Mutating a nanobody against a Parabasalia thioredoxin family protein

The starting design is a nanobody modelled against one face of a thioredoxin family protein from Parabasalia. All structures and binding effects described here are computed, not measured.

The target sequence, possibly one domain of a larger protein: MEHPVNLSLFNGTFDELSNVVGGANGLVVTVFGAHWCPPCKRYAEALPSIAIEYPKVTFLQINADESVELVQHYGIFSIPHTKFLKAGQGNQIQELAAITGFDLSQIKTKIQQYGN

The starting nanobody: QVQLQESGGGLVAAGGSLRLSCAASGNTSSLNIMGWYRQAPGKERELVASINRGGTTNYADSVKGRFTISRDNAKNTVYLAMASLKPEDTAVYYCAATDPDLRPPPSYYGFLANYWGQGTQVTVSS

Co-folded model of the target and the binder:
């Protein structure tokens, strides 16, 4: 499978995430997960194909075990957790939607709704 | 050591309301995210709602618009206001909390909580 250019691992701070979202020209989808979590593994296996299907969307994978500050900032209590983000004013992040769990149909519906 | 105590469960008619409370006691200074999971008979435990100390909330899609989570940081207490209750909301509701100084225990369901209450039953009759 080709390695999609719009899918990457993110291990930065909240300020760094704000810069990535602020620099994006559209929807940014963040996926919080961990390797010990079976539905997270299924999500990670599906993500490259999703990224190829939606090439204008930026996808960031975030390791919940390592990105503790982001997990706590966003109040994430279960993984996998998907946030649908876009740039707001003043380099702020606007959250459009969030999904807890791996539901491929719902995830794609939200991408279509917000991803243009 | 942290203990979580739920209260406010009970029997209510469909369309009714309940308010759950969860008080944390013990060494609570490092707790951040608190919230609620539920488990219906024969089903997997699932997230209902969460809130961090800053007031950032997350909700399961099935409860959005009907349930509201809130907290009193001074009392280390989290609340779940449940409105427009449906029979499918019938479950044992578990309070849970994270301590960012601790690693979450690995689980097959991806729960990040370090601490769990004993649960309170909510039964919604049709």
């Amino acid at each position: 499978m080709e390695h999609p250019v719009n899918l990457s691992l993110f291990n930065g701070t909240f300020d760094e995430l704000s810069n990535v979202v602020g620099g994006a020209n559209g929807l940014v989808v963040t996926v919080f997960g961990a390797h010990w979590c079976p539905p997270c593994k299924r999500y990670a296996e599906a993500l490259p194909s999703i990224a190829i299907e939606y090439p204008k969307v930026t996808f960031l994978q975030i390791n919940a075990d390592e990105s503790v500050e982001l997990v706590q900032h966003y109040g994430i209590f279960s993984i996998p957790h998907t946030k649908f983000l876009k740039a707001g004013q003043g380099n702020q992040i606007q959250e459009l939607a969030a999904i807890t769990g791996f539901d491929l149909s719902q995830i794609k519906t939200k991408i279509q709704q917000y991803g243009n | 050591q942290v203990q979580l105590q739920e209260s406010g469960g009970g029997l209510v008619a469909a369309g009714g309301s309940l308010r759950l409370s969860c008080a944390a006691s013990g060494n609570t200074s490092s707790l951040n995210i608190m919230g609620w999971y539920r488990q219906a008979p024969g089903k997997e435990r699932e997230l209902v709602a969460s809130i961090n100390r800053g007031g950032t909330t997350n909700y399961a899609d099935s409860v959005k618009g009907r349930f509201t989570i809130s907290r009193d940081n001074a009392k280390n207490t989290v609340y779940l206001a449940m409105a427009s209750l449906k029979p499918e909301d019938t479950a044992v509701y578990y309070c849970a909390a994270t301590d960012p100084d601790l690693r979450p225990p690995p689980s097959y369901y991806g729960f990040l909580a370090n601490y769990w209450g004993q649960g309170t039953q909510v039964t919604v009759s049709s």

Residues are numbered sequentially along each chain, not by an antibody scheme. The nanobody gathers around target Phe77, touching it with Ile33 of CDR1, Ser50 of CDR2, framework residues Tyr37 and Leu47, and Ala96, Thr98, Leu112 and Ala113 of CDR3. On one side, CDR2 hydrogen-bonds to the target backbone from Gln72 to Gly75. On the other, CDR3 pairs its backbone with target Phe77 and Ile79 and reaches Trp36 and Pro38. Each step mutates the best design so far, called the template, and is compared with it.

Step 1 introduces G35P, N52G and Y109F, and the predicted outcome is a large loss of affinity. No reliable pose emerges. In the template, CDR2 Asn52 hydrogen-bonds to the backbone of target Gln72 and His73, which glycine has no side chain to do. Binder Gly35 and Tyr109 only graze target Phe77 and Ile79, respectively, although proline at 35 could distort the nanobody's own strand. The template stays.

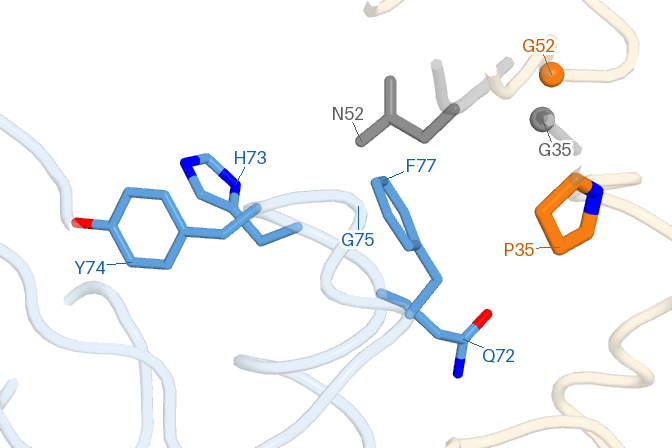
N52G and G35P near target Gln72, His73 and Phe77, with old side chains gray, new ones orange and target residues blue. Throughout, dashed lines are the polar contacts of just the one model drawn; the text counts only contacts that most of the models share.

Step 2, with S107G, Y109R and L112N, is expected to cost a great deal of affinity. The model cannot place this variant with confidence. Binder positions 107 and 109 make only glancing contacts, but Leu112 lies against target Trp36, Ile76, Phe77 and Ile79. Polar asparagine is a poor match for those hydrophobic neighbours, making it the likeliest of the three causes.

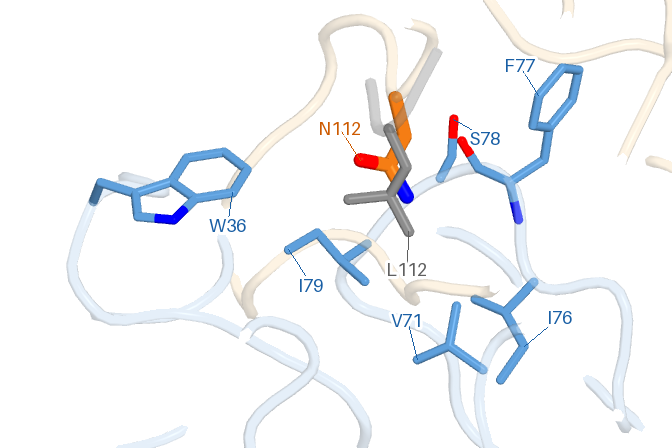
L112N, overlaid on the template's pose, among target Trp36, Ile76, Phe77 and Ile79.

Carrying S50H and T98M, the binder of step 3 is expected to attach less firmly. His50 keeps the hydrogen bond to the backbone of target Gly75 and adds packing there, while Met98 reaches Val71 as well as Phe77. Binder Pro104 also meets target Asp65. However, binder Asn32 loses its packing on Gln72, Ile33 leaves Val71, and Asn52 loses its bond to the Gln72 backbone. The larger side chains seem to win contacts by displacing their neighbours, and neither is kept.

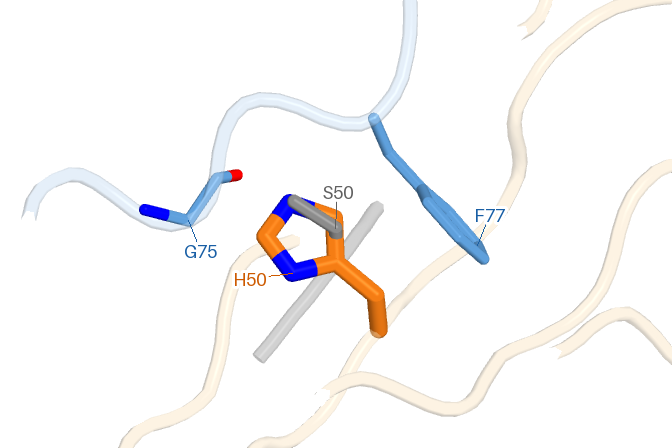
S50H beside target Gly75 and Phe77.

Step 4 combines I33Y, S50Y and T98Q, and against the template it is predicted to be far weaker. Its position on the target is uncertain. All three original residues touch target Phe77, and Ile33 also covers Val71, Gln72 and Gly75. Enlarging them together plausibly overfills the space around the ring.

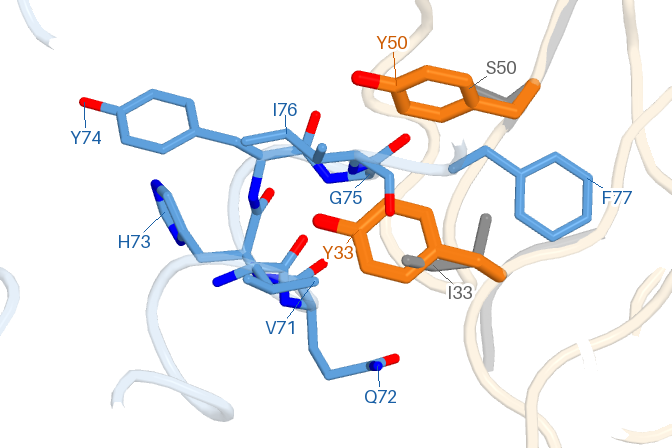
I33Y and S50Y, overlaid on the template's pose, near target Val71, Gln72, Gly75 and Phe77.

In step 5, N58L, A97V and L112T greatly weaken predicted binding. No dependable complex is found. Leucine cannot reproduce the hydrogen bonds from CDR2 Asn58 to the backbone of target Tyr74 and Gly75, and threonine offers less hydrophobic reach than Leu112. Binder Ala97 only brushes Phe77, so the other mutations are the more obvious suspects.

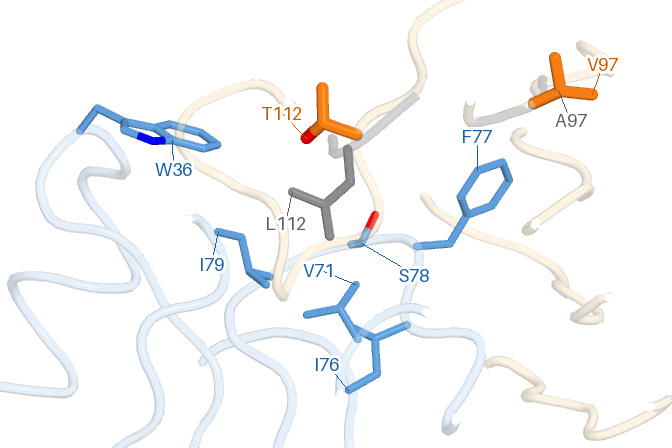
L112T and A97V, overlaid on the template's pose, near target Trp36, Phe77 and Ile79.

Step 6 makes N58K and G110P, and the computed consequence for complex formation is a large loss. The pose is again unresolved. Lysine replaces the compact amide of Asn58 with a long, charged chain. In CDR3, Gly110 forms a backbone hydrogen bond with target Ile79, and proline, with its rigid ring and no amide hydrogen, may disrupt that pairing.

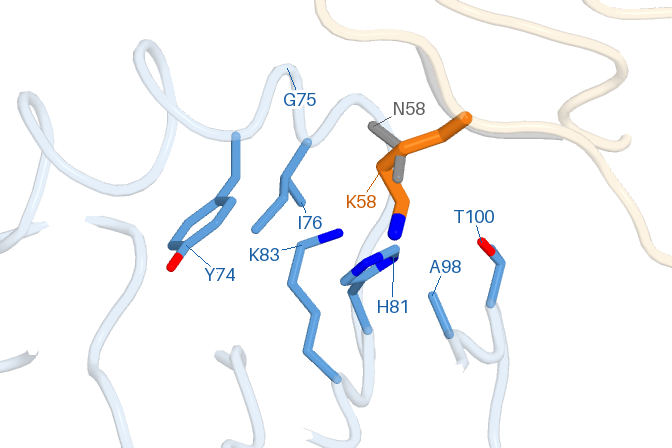
N58K, overlaid on the template's pose, near target Tyr74, Gly75 and Lys83.

For step 7, S50D with G110P, the prediction is a steep drop in affinity. No convincing pose remains. Aspartate puts a charge beside target Phe77, where binder Ser50 offers a neutral hydroxyl to the Gly75 backbone. Pro110 is shared with the previous step, but it is never tested alone, so blame cannot be divided.

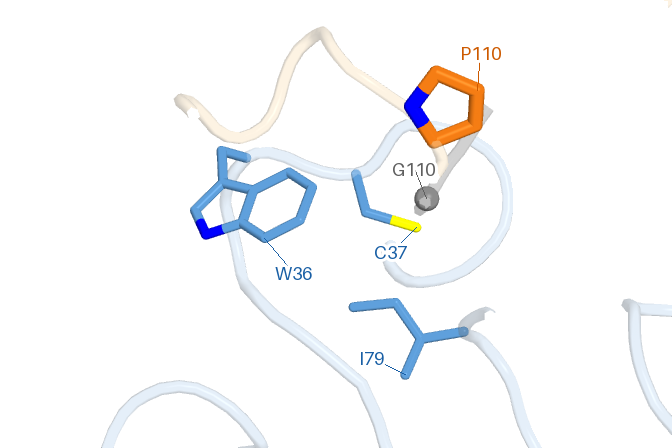
G110P, overlaid on the template's pose, near target Trp36, Cys37 and Ile79.

Step 8 brings N52D, P100M and A113F, which are predicted to lower affinity sharply. The model settles on no clear arrangement. Aspartate resembles Asn52 in shape but cannot donate side-chain hydrogen bonds to backbone carbonyls. Methionine removes the rigid CDR3 proline resting on target Gln72, and phenylalanine adds a ring where small Ala113 already meets Phe77.

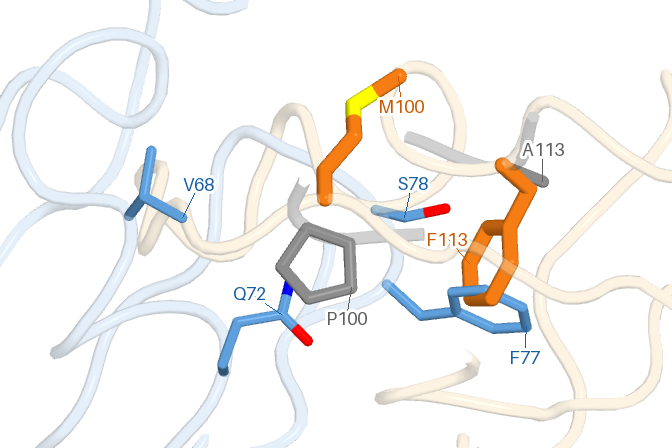
P100M and A113F, overlaid on the template's pose, near target Gln72 and Phe77.

With I33M and S50R in step 9, the nanobody is predicted to hold the target much less firmly. It has no trustworthy pose. Methionine preserves the hydrophobic character of Ile33 but not its branched shape. Arginine is the more drastic change, bringing both bulk and charge to the place where Ser50 meets target Gly75 and Phe77.

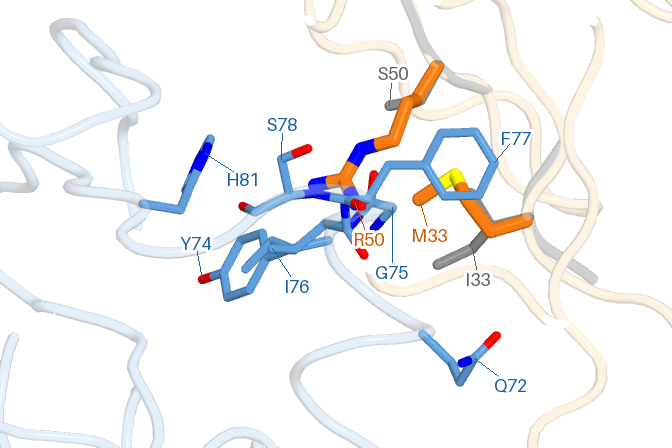
I33M and S50R, overlaid on the template's pose, near target Gln72, Gly75 and Phe77.

Step 10, S50E with A96V, is computed to bind far more weakly than the template. Its placement is again unreliable. Both positions border target Phe77, and both grow. Every replacement for binder Ser50, whether aromatic, acidic or basic, has been larger and part of a losing variant, which suggests limited room, although other mutations always accompany it.

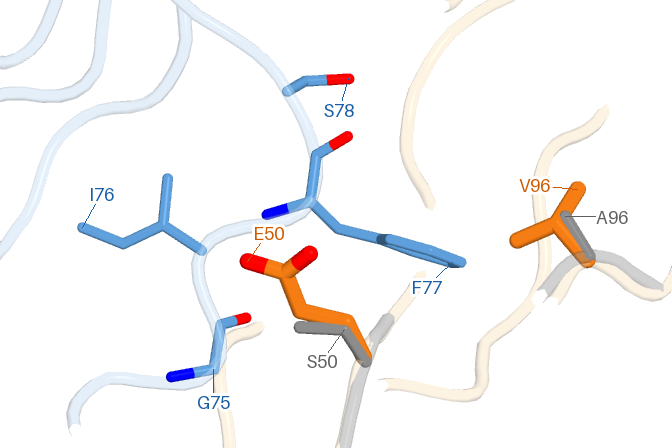
S50E and A96V, overlaid on the template's pose, near target Gly75 and Phe77.

In step 11, G35R, T56K and L112M severely weaken modelled binding. No pose is well supported. Arginine adds a large charged group at a glycine just touching target Phe77, and lysine replaces the CDR2 threonine resting on Tyr74. Methionine is a mild substitute for Leu112, so this result says little about that position alone.

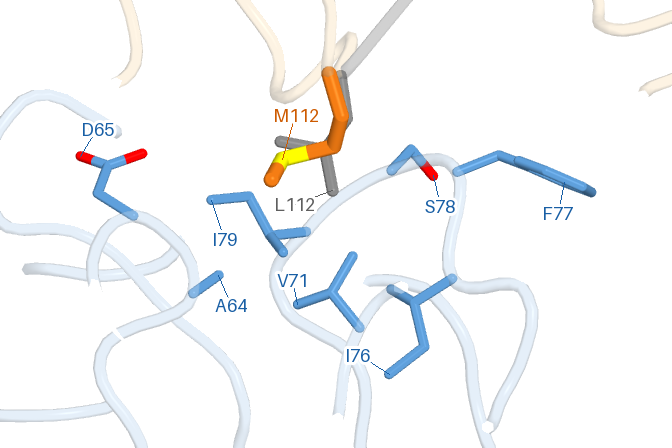
L112M near target Ile76, Phe77 and Ile79.

Step 12 pairs G35N with T98A, and the expected effect on the complex is a large loss. The binding arrangement is left uncertain. Alanine removes the hydroxyl and a methyl group from binder Thr98, beside target Phe77. Asparagine is another side chain put in place of Gly35, which may have no room for one. The starting design remains the template.

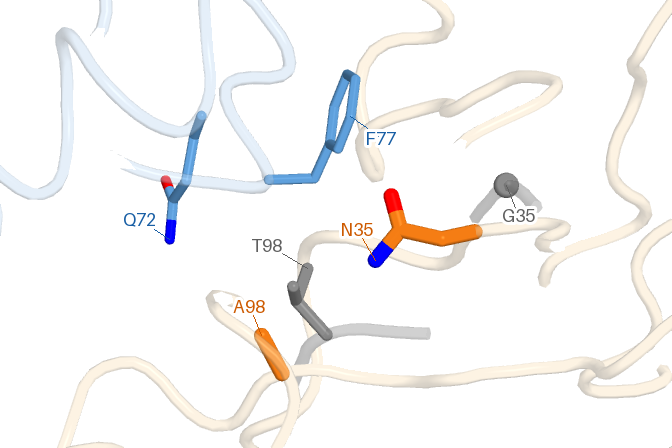
T98A and G35N near target Gln72 and Phe77.

For step 13, T98S with F111I, the predicted outcome is a gain of affinity. Ser98 still lies against target Phe77, keeping a hydroxyl in a smaller side chain. Ile111 grazes Trp36 and Phe77, as Phe111 did, but no longer Ser78, and binder Tyr37 loses its hydrogen bond to Ser78. These contacts do not explain the gain. Trimming either CDR3 residue might let the loop settle more easily. Both mutations enter the template.

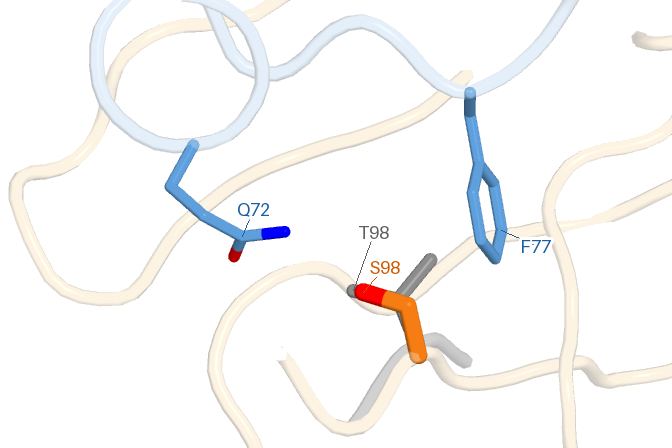
T98S near target Gln72 and Phe77.

Step 14, with Y108I and G110T, is predicted to reduce affinity. Thr110 retains the backbone bond to target Ile79, adds another hydrogen bond to Ser78, and packs against Pro39 and Ile79. Ile108, however, gives up the tyrosine's contact with Pro38 and only skims Trp36, while binder Pro106 loses its packing on Trp36. The loop may be trading its hold on the tryptophan for less useful contacts. Neither mutation is carried forward.

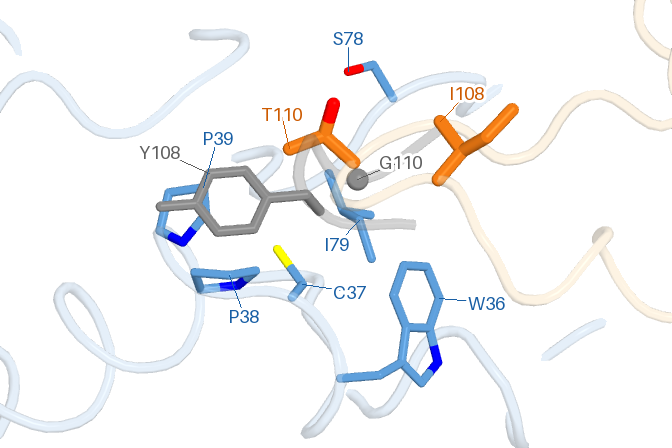
G110T and Y108I near target Trp36, Pro38, Pro39, Ser78 and Ile79.

Carrying A96D, R103I and Y108P, the binder of step 15 is expected to attach much less firmly. Asp96 still touches target Phe77, but sets a charge against a nonpolar ring. In the current template, CDR3 Arg103 forms a salt bridge with target Asp65, whereas Ile103 makes no lasting contact. Pro108 only brushes Pro38 and Pro39. The misplaced charge and missing salt bridge are both plausible causes, and the template is unchanged.

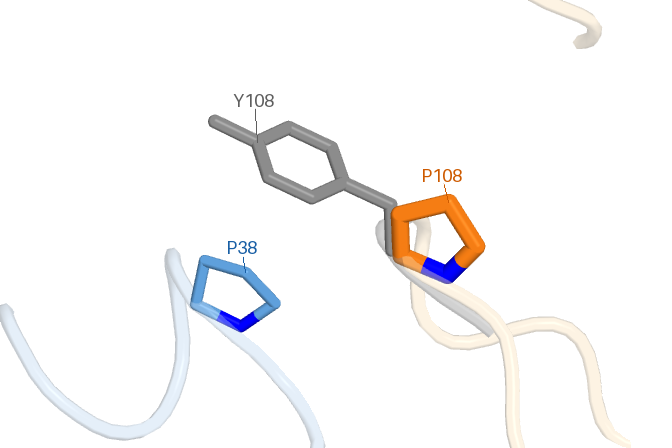
Y108P beside target Pro38.

Step 16 introduces Y59T, P106H and Y108T, and is predicted to bind more strongly than the template. His106 keeps the proline's packing on target Trp36 and adds a hydrogen bond to it, the most visible explanation, though not an isolated one. Thr108 makes only light contact with Pro38 and Pro39, so losing the tyrosine's packing is unlikely by itself to explain the previous two results. Binder position 59 has no steady target contact before or after. All three mutations are kept.

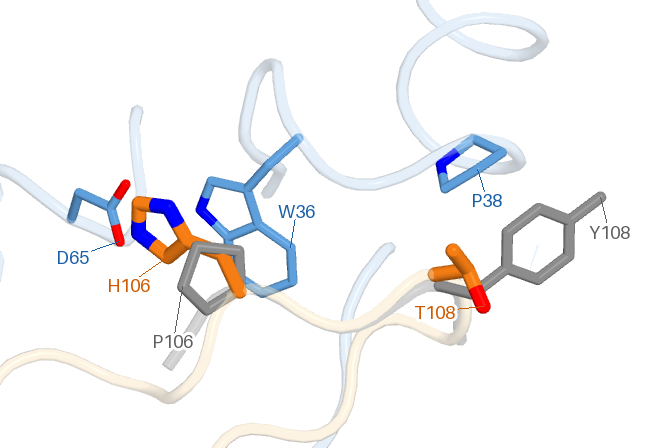
P106H and Y108T near target Trp36, Pro38 and Asp65.

This variant is the best design overall. It carries Y59T, T98S, P106H, Y108T and F111I, has a confidently modelled interface, and is predicted to bind far better than the start.

Its sequence: QVQLQESGGGLVAAGGSLRLSCAASGNTSSLNIMGWYRQAPGKERELVASINRGGTTNTADSVKGRFTISRDNAKNTVYLAMASLKPEDTAVYYCAASDPDLRPPHSTYGILANYWGQGTQVTVSS

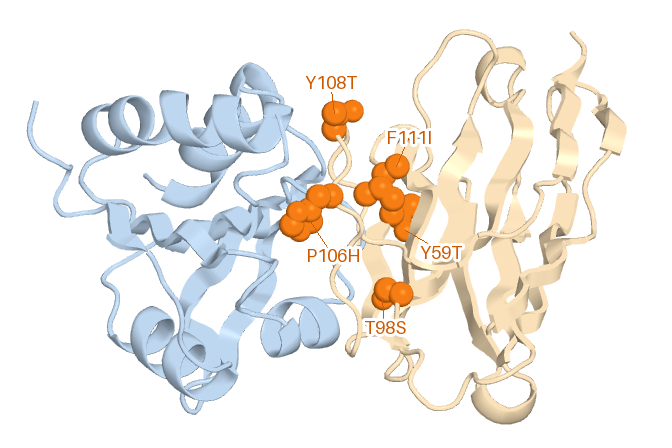
The whole final complex, with the target pale blue, the binder pale orange and side chains that differ from the start as orange spheres.

The predictions favor a binder that encloses target Phe77 without crowding it. Hydrophobic Ile33, Leu47 and Leu112 and aromatic Tyr37 supply the larger surfaces, while Gly35, Ser50, Ala96, Ser98 and Ala113 stay small. Along target Gln72 to Gly75, they favor neutral hydrogen-bonding side chains, namely binder Ser50, Asn52 and Asn58, with Asn58 also reaching target Lys83 in the best design. In CDR3, they favor intact backbone pairing at Gly110 and Leu112, a positive charge at 103 for target Asp65, and a residue at 106 that both packs against and hydrogen-bonds to target Trp36. Positions 108 and 111 can do without aromatic rings.

The changes to avoid are added bulk or charge around Phe77, polar replacements for Leu112, proline at 110, and loss of the CDR2 hydrogen bonds. Because every step changes several residues, these preferences are inferences from combined mutations.